Student: How does a nanobody grip a surface where greasy side chains lie among lysines and hydroxyl groups, so that covering the former risks stripping water from the latter? The target is a DUF306 domain-containing protein from Leptomonas.

Target sequence: MKMSILFDKYNVEEFDSAPFTEHATVVFTKGEIGMMGLHAKVANVMSGDLHDQNHVLKGLVISTMMYGTETQMELERALSHGCDSGMAYKLRGGKVTLTTDSHTIVLTPQ

Starting nanobody: QVQLVESGGGLVQPGRSLRLSCAASGYSFSTKFMAWYRQAPGKQRELVASILDPSFINYADSVKGRFTISRDNGKNTVYLQMNSLKPEDTAVYYCNVFGRDYWGQGTQVTVSS

Predicted structure:
């Protein structure tokens, strides 16, 4: 599975196996060879370059500094930490599941 | 080496409009998350607006409804349309790739009665 299959715009559908009721967007874009861009809007705007190693995405994400709801802030921390520590991805039925050391995030195409 | 050149600033009265331009040379930014920032004297640089494409655009609350960010990838240029300008919008305006630490000279916007 090549990372280019991820390049699309997504809504966050689930967080830790529960429906995510806030509006949140994640976009994966083509980057330089072996890299992709991650861009997200939750409460904050978040953006970073990720590399893919054996279906694990990793890289530094930069964020604005706004306060959101508790659930928004939890998702932002999960994305930021997941990108820093490594975030496995799986594509099935058009949905992307991101798995970190402590969280699962399900994305559905817009 | 990436070069970002801001232009279009000036001195205007409150309520007037300006359109800022940001041209890149040395590479295409058509896939980059681009942003406008501003810095008033004695204040920290703050994000004003950002754009990936027409369906992924964000604004600071202080400018929402008055400012419009856009891009023309064919011209490798990002724009900031600033309407209903207020004295509080007085600042040097910079464009950049979101999160990058390279800054041009910026373009001065002064809103004064």
């Amino acid at each position: 599975m090549k990372m280019s299959i991820l390049f699309d715009k997504y809504n966050v559908e689930e967080f830790d196996s529960a429906p995510f009721t806030e509006h949140a967007t994640v976009v994966f874009t083509k980057g330089e060879i072996g890299m992709m861009g991650l861009h997200a809007k939750v409460a904050n705007v978040m953006s970073g370059d990720l590399h893919d190693q054996n279906h694990v995405l990793k890289g530094l994400v930069i964020s604005t500094m706004m306060y959101g709801t508790e659930t928004q802030m939890e998702l932002e921390r999960a994305l930021s930490h997941g990108c820093d520590s490594g975030m496995a991805y799986k594509l099935r039925g058009g949905k992307v599941t991101l798995t970190t050391d402590s969280h699962t995030i399900v994305l559905t195409p817009q | 080496q990436v070069q970002l050149v801001e232009s279009g600033g000036g001195l205007v009265q409150p309520g007037r409009s300006l359109r800022l331009s940001c041209a890149a040379s040395g590479y295409s930014f058509s896939t980059k998350f681009m942003a406008w920032y501003r810095q008033a004297p004695g204040k920290q640089r703050e994000l004003v607006a950002s754009i990936l494409d027409p369906s992924f655009i964000n604004y600071a609350d202080s400018v929402k409804g008055r400012f419009t960010i856009s891009r023309d990838n064919g011209k490798n240029t990002v724009y900031l349309q600033m309407n209903s300008l207020k004295p509080e919008d007085t600042a040097v305006y910079y464009c950049n790739v979101f999160g990058r630490d390279y800054w041009g000279q910026g373009t001065q916007v002064t809103v004064s009665s």

Tutor: We can compare substitutions, each time against the best design so far, the template. All structures and outcomes here are computed, with no experiment behind them. Numbering runs sequentially along each chain, without an antibody scheme.

Student: Take the binder substitutions T31S/S50I. T31, in CDR1, grazes the target's T29 and K30, and S50, in CDR2, grazes its V45. What is the verdict?

Tutor: Very unfavourable: predicted binding falls steeply. No reliable pose emerges, and such light original contacts don't explain why.

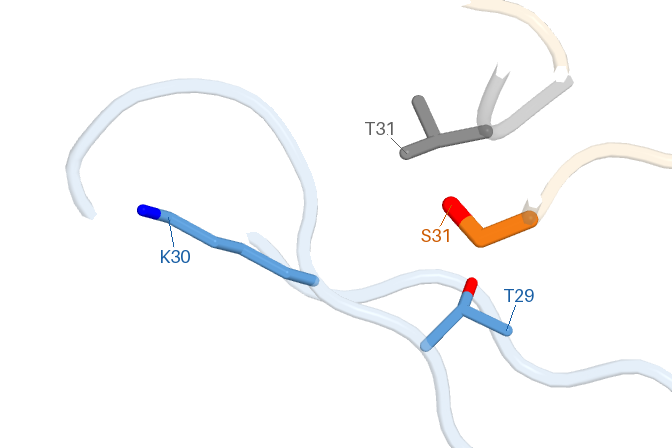
T31S near the target's T29 and K30, with the old side chain gray, the new one orange and target residues blue. Only one of the repeated predictions is pictured each time, with dashes for its possible hydrogen bonds; the text follows the consensus of the predictions, so the two can differ.

Student: What about F56L/G99L? The binder's F56 lies against target residues T25, V27, H39, A40 and K41, while G99, in CDR3, brushes the target's I62.

Tutor: Greatly reduced binding is predicted, with no dependable pose. Leucine may cover those strands less well than a flat ring, or the loop may need glycine's flexibility.

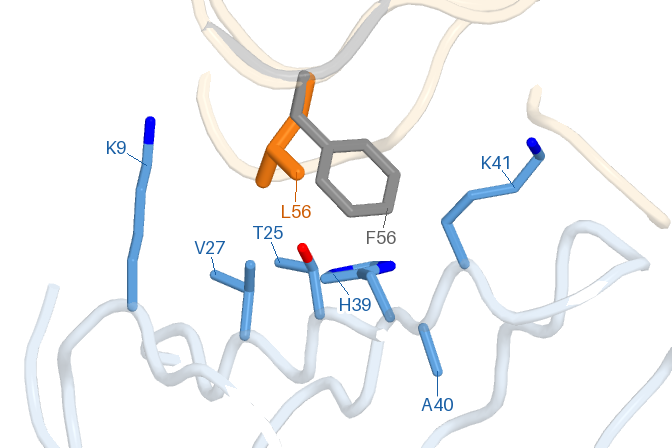
F56L laid onto the template's pose, near target residues T25, V27, H39 and K41.

Student: What is the net effect of L52I/G99P? The binder's L52 rests on the target's V27, T29 and H39, and G99 again skims its I62.

Tutor: A large predicted loss, and the pose becomes uncertain. Isoleucine branches nearer the backbone and proline restricts it, so either could disturb a binding loop.

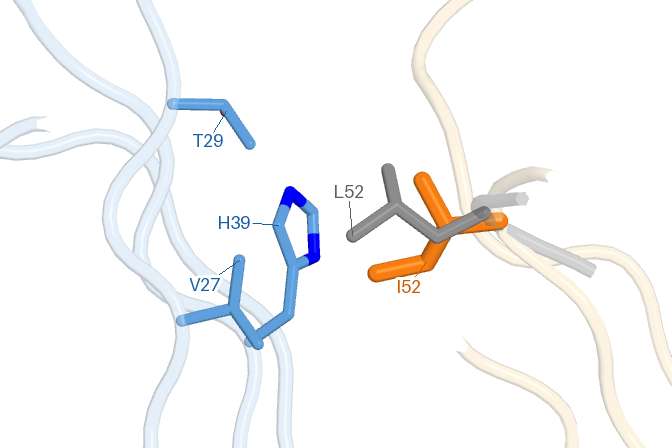
L52I beside the target's V27, T29 and H39.

Student: How does S50Y/F98W change binding? S50 just reaches the target's V45, and the binder's F98 sits on target residues V45, S47, I62 and T64.

Tutor: It erodes predicted binding severely, leaving no credible pose. Two enlarged side chains near the same valine may crowd the interface.

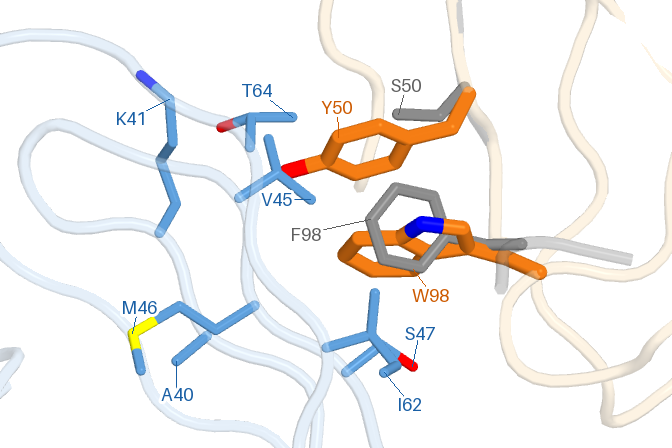
F98W/S50Y laid onto the template's pose, near target residues V45, S47, I62 and T64.

Student: How would you judge T31E/D53Q? T31 grazes the target's T29 and K30, and the binder's D53 forms a salt bridge with its K9.

Tutor: Unfavourable: modelled binding goes down, without a trustworthy pose. Neutral glutamine cannot keep the charge pairing, a plausible cause, though the glutamate may contribute.

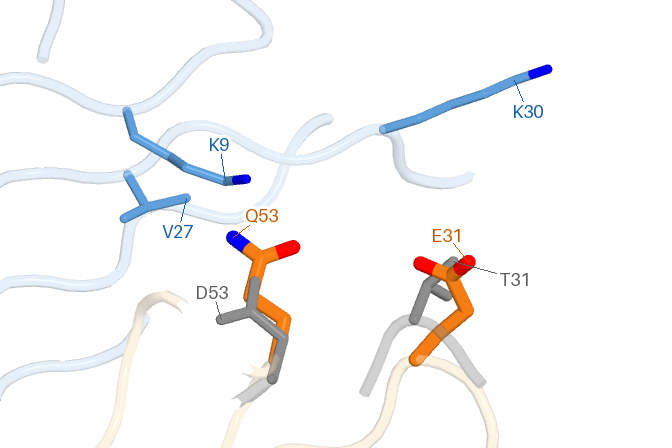
T31E/D53Q with the target's K9, V27 and K30.

Student: What follows from Y27D/I57T? Neither binder residue touches the target steadily.

Tutor: Enhanced binding is predicted, and this becomes the template. The binder's D27 stays out of contact, while the backbone of T57 hydrogen-bonds to the target's K41. Since that bond uses the backbone, the benefit may come from how the loop settles, but neither substitution can be credited alone.

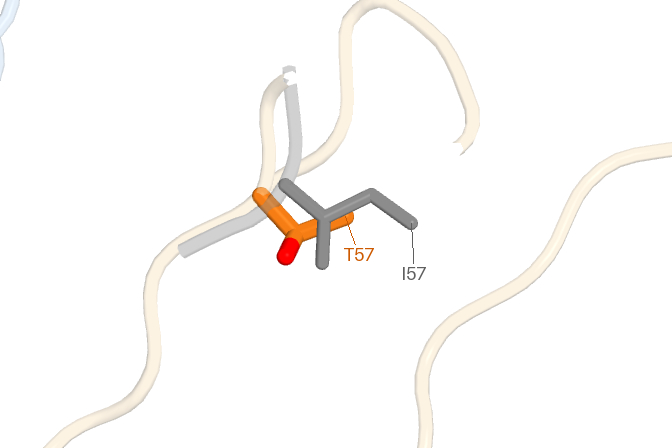
I57T, with no target residue close enough to be drawn.

Student: On that template, where does S55L/F56S leave us? The binder's S55 hydrogen-bonds to the target's K9, and F56 covers the patch around its V27 and H39.

Tutor: With a heavy net loss in predicted binding and no settled pose. Leucine cannot make that hydrogen bond, and serine probably leaves the patch bare.

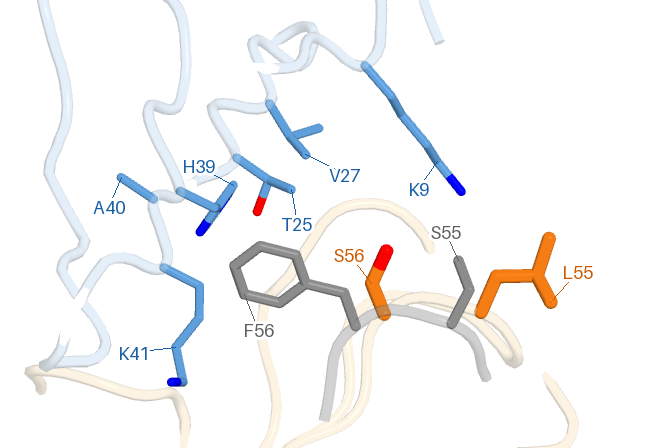
F56S/S55L near the target's K9, V27, H39 and K41.

Student: And S55K/F56I, which replaces the same hydrogen-bonding serine and packing ring?

Tutor: It sharply erodes computed binding, again without a reliable pose. Lysine may repel the target's K9, and isoleucine, though greasy, lacks the ring's broad face.

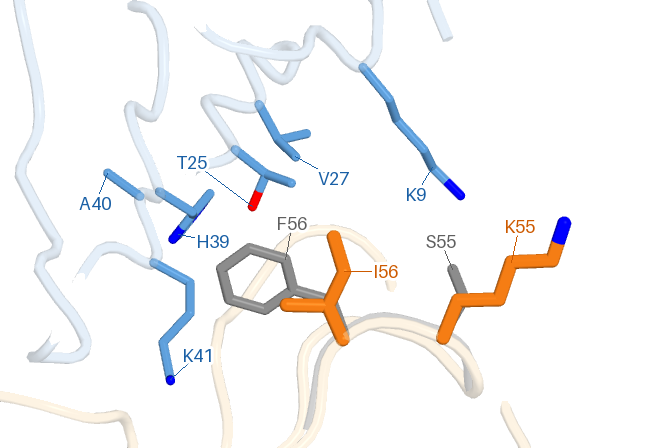
F56I/S55K near the target's K9, V27, H39 and K41.

Student: What is your verdict on F33S/L52P? The binder's F33 now leans on the target's V45 and S47, and L52 on its V27, T29 and H39.

Tutor: Strongly unfavourable in the prediction, with no convincing pose. Serine gives up nonpolar surface and proline may distort CDR2; their effects cannot be separated.

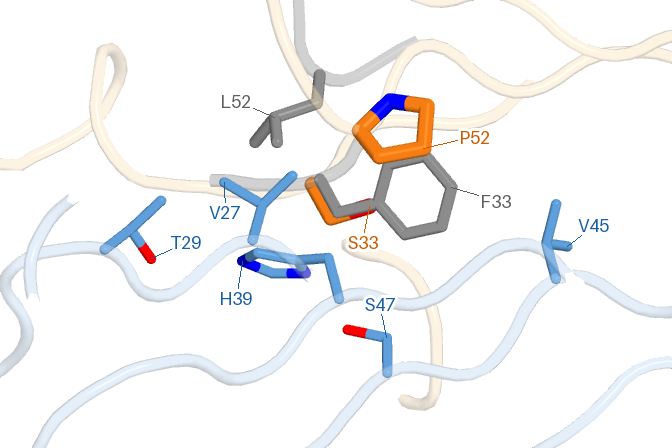
L52P/F33S laid onto the template's pose, near target residues V27, T29, H39, V45 and S47.

Student: How would you summarise N58D/F98L? The binder's N58 rests against the target's V45, and F98 against its S47, I62 and T64.

Tutor: Much reduced binding is expected, and the pose is unresolved. A charge beside valine could be costly to bury, and leucine may not span what the ring does.

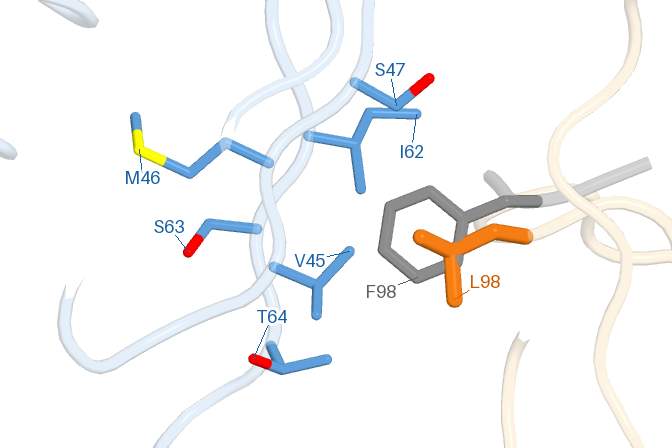
F98L near the target's V45, S47, I62 and T64.

Student: What is the net result of F33L/N58S? Both binder residues lie against the target's V45, and F33 also meets its S47.

Tutor: A large predicted gain, giving a new template. L33 only brushes the target's H39, V45 and S47, and S58 just reaches V45. Lighter contacts don't themselves explain a gain, though smaller side chains might let neighbouring residues seat better.

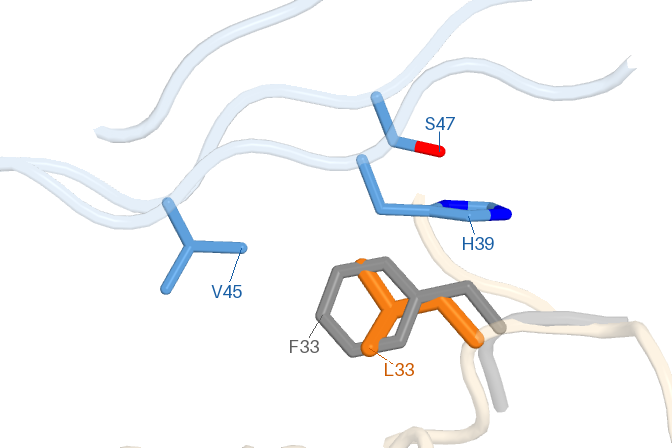
F33L beside the target's H39, V45 and S47.

Student: What does F56L/F98M do from there? F56 still covers the target's T25, V27, H39, A40 and K41, and F98 its S47, I62 and T64.

Tutor: It erodes predicted binding badly. L56 packs against just H39 and V45, and M98 against I62 and T64. The binder's L33 and S58 now press on the target's V45, and the binder's L47 on T64, but that apparently cannot make up for the rings' lost coverage.

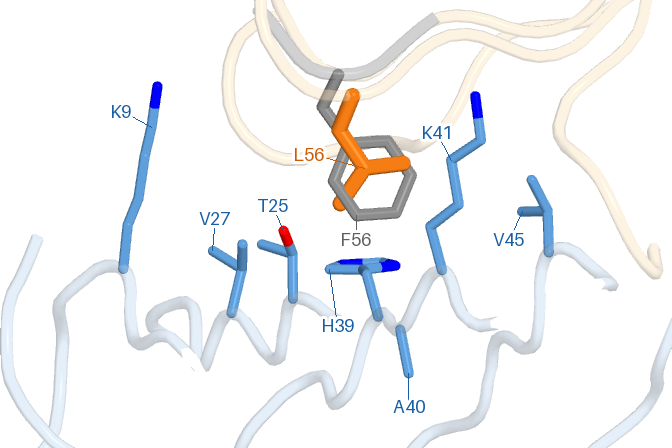
F56L among the target's T25, V27, H39, K41 and V45.

Student: How do you rate T31Q/S55W? T31 now packs against the target's T29, and S55 hydrogen-bonds to its K9.

Tutor: Unfavourable: predicted binding drops. Q31 lies against the target's K30 and hydrogen-bonds to its backbone, but W55 only skims K9. The new bond may not repay losing the old one.

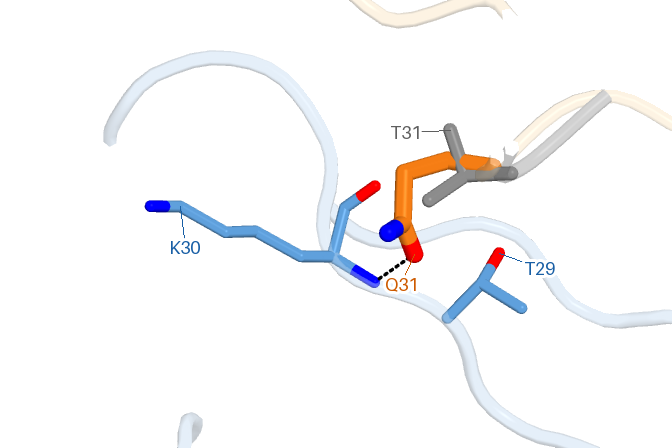
T31Q beside the target's T29 and K30.

Student: What is the consequence of D53V/F56W? D53 pairs with the target's K9, and F56 lies across the strands around its V27 and H39.

Tutor: Greatly reduced binding in the model. W56 hydrogen-bonds to the target's T25 and packs against V27, H39, A40, K41 and V45, while V53 hardly reaches K9. The lost salt bridge is the likelier cause, though tryptophan isn't cleared.

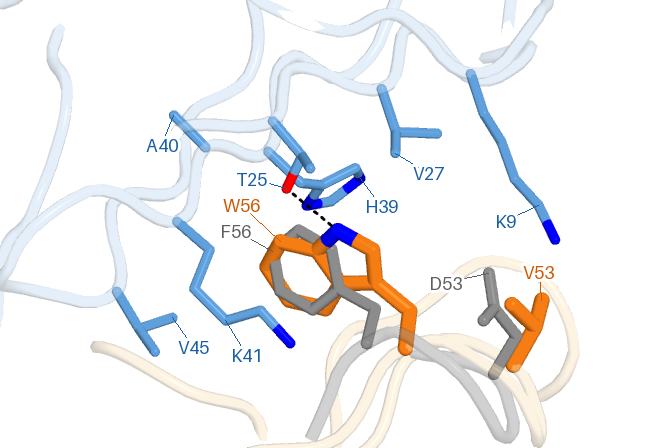
F56W/D53V with the target's K9, T25, V27, H39 and K41.

Student: And the net effect of F56K/F98S? These replace the ring on the target's V27 and H39 patch and the ring on its S47, I62 and T64.

Tutor: A steep predicted loss, with no dependable pose. Both nonpolar faces disappear, and the new lysine may be unwelcome near the target's K41.

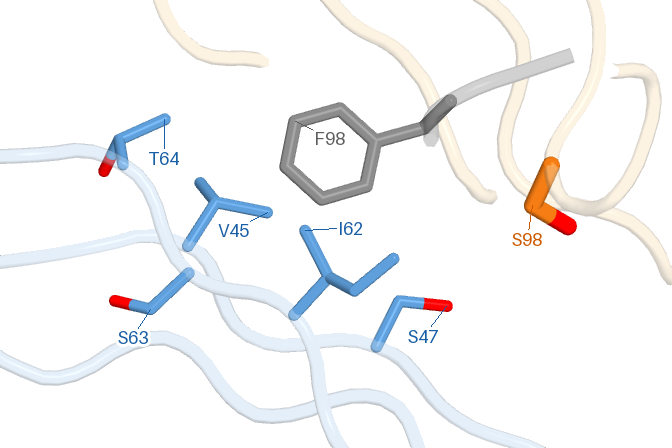
F98S laid onto the template's pose, near target residues S47, I62 and T64.

Student: How does K32L/S50I affect binding? The binder's K32 has no steady contact, and S50 grazes the target's V45.

Tutor: It boosts predicted binding and becomes the template. L32 remains out of contact, while I50 packs against V45, a sensible nonpolar pairing. S50I also appears in the first design, which fares far worse, so its accompanying substitution or the surrounding residues evidently matter. Perhaps the smaller side chains at 33 and 58 leave it room.

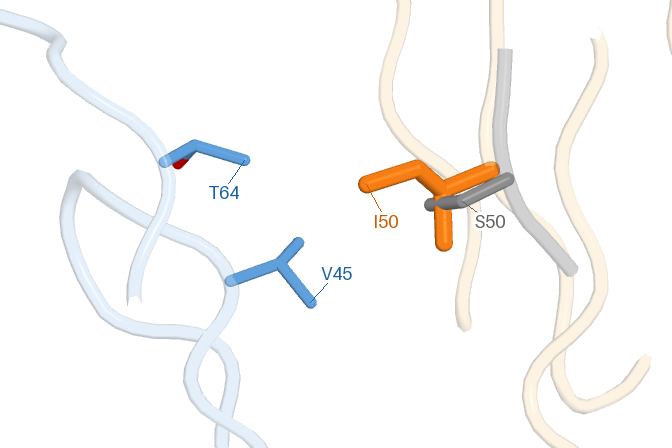
S50I near the target's V45 and T64.

Student: Which design is best overall?

Tutor: That one, carrying Y27D/K32L/F33L/S50I/I57T/N58S. It is predicted to bind far better than the start, with a confidently modelled interface.

Final nanobody: QVQLVESGGGLVQPGRSLRLSCAASGDSFSTLLMAWYRQAPGKQRELVAIILDPSFTSYADSVKGRFTISRDNGKNTVYLQMNSLKPEDTAVYYCNVFGRDYWGQGTQVTVSS

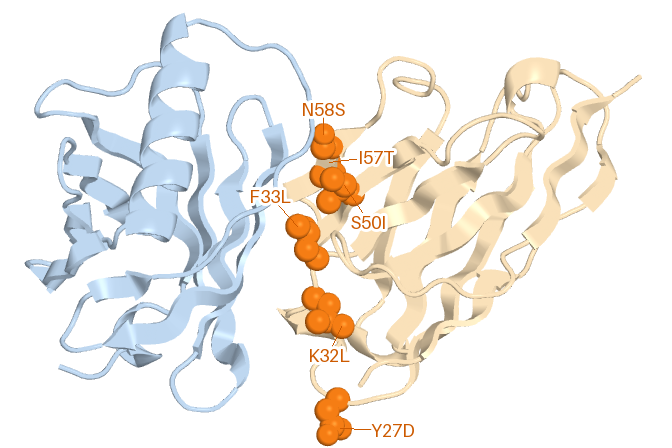
The final complex, with the target pale blue, the binder pale orange and side chains that differ from the start as orange spheres.

Student: So what does this target want from a binder?

Tutor: The predictions favor two phenylalanines: F56 across the target's T25, V27, H39, A40, K41 and V45, and F98 on its S47, I62 and T64. They favor the acidic D53 and the small hydroxyl of S55 facing the target's K9. Around these, the binder's L52 covers V27 and H39, T31 meets T29, and the backbone of T57 bonds to K41. Near the target's V45, they favor aliphatic I50 and L33 with a small S58.

They disfavor replacing either ring, removing K9's partners, enlarging positions 50 and 98 together, and altering L52 or G99. Every substitution comes paired with another, so these preferences for individual positions remain inferences.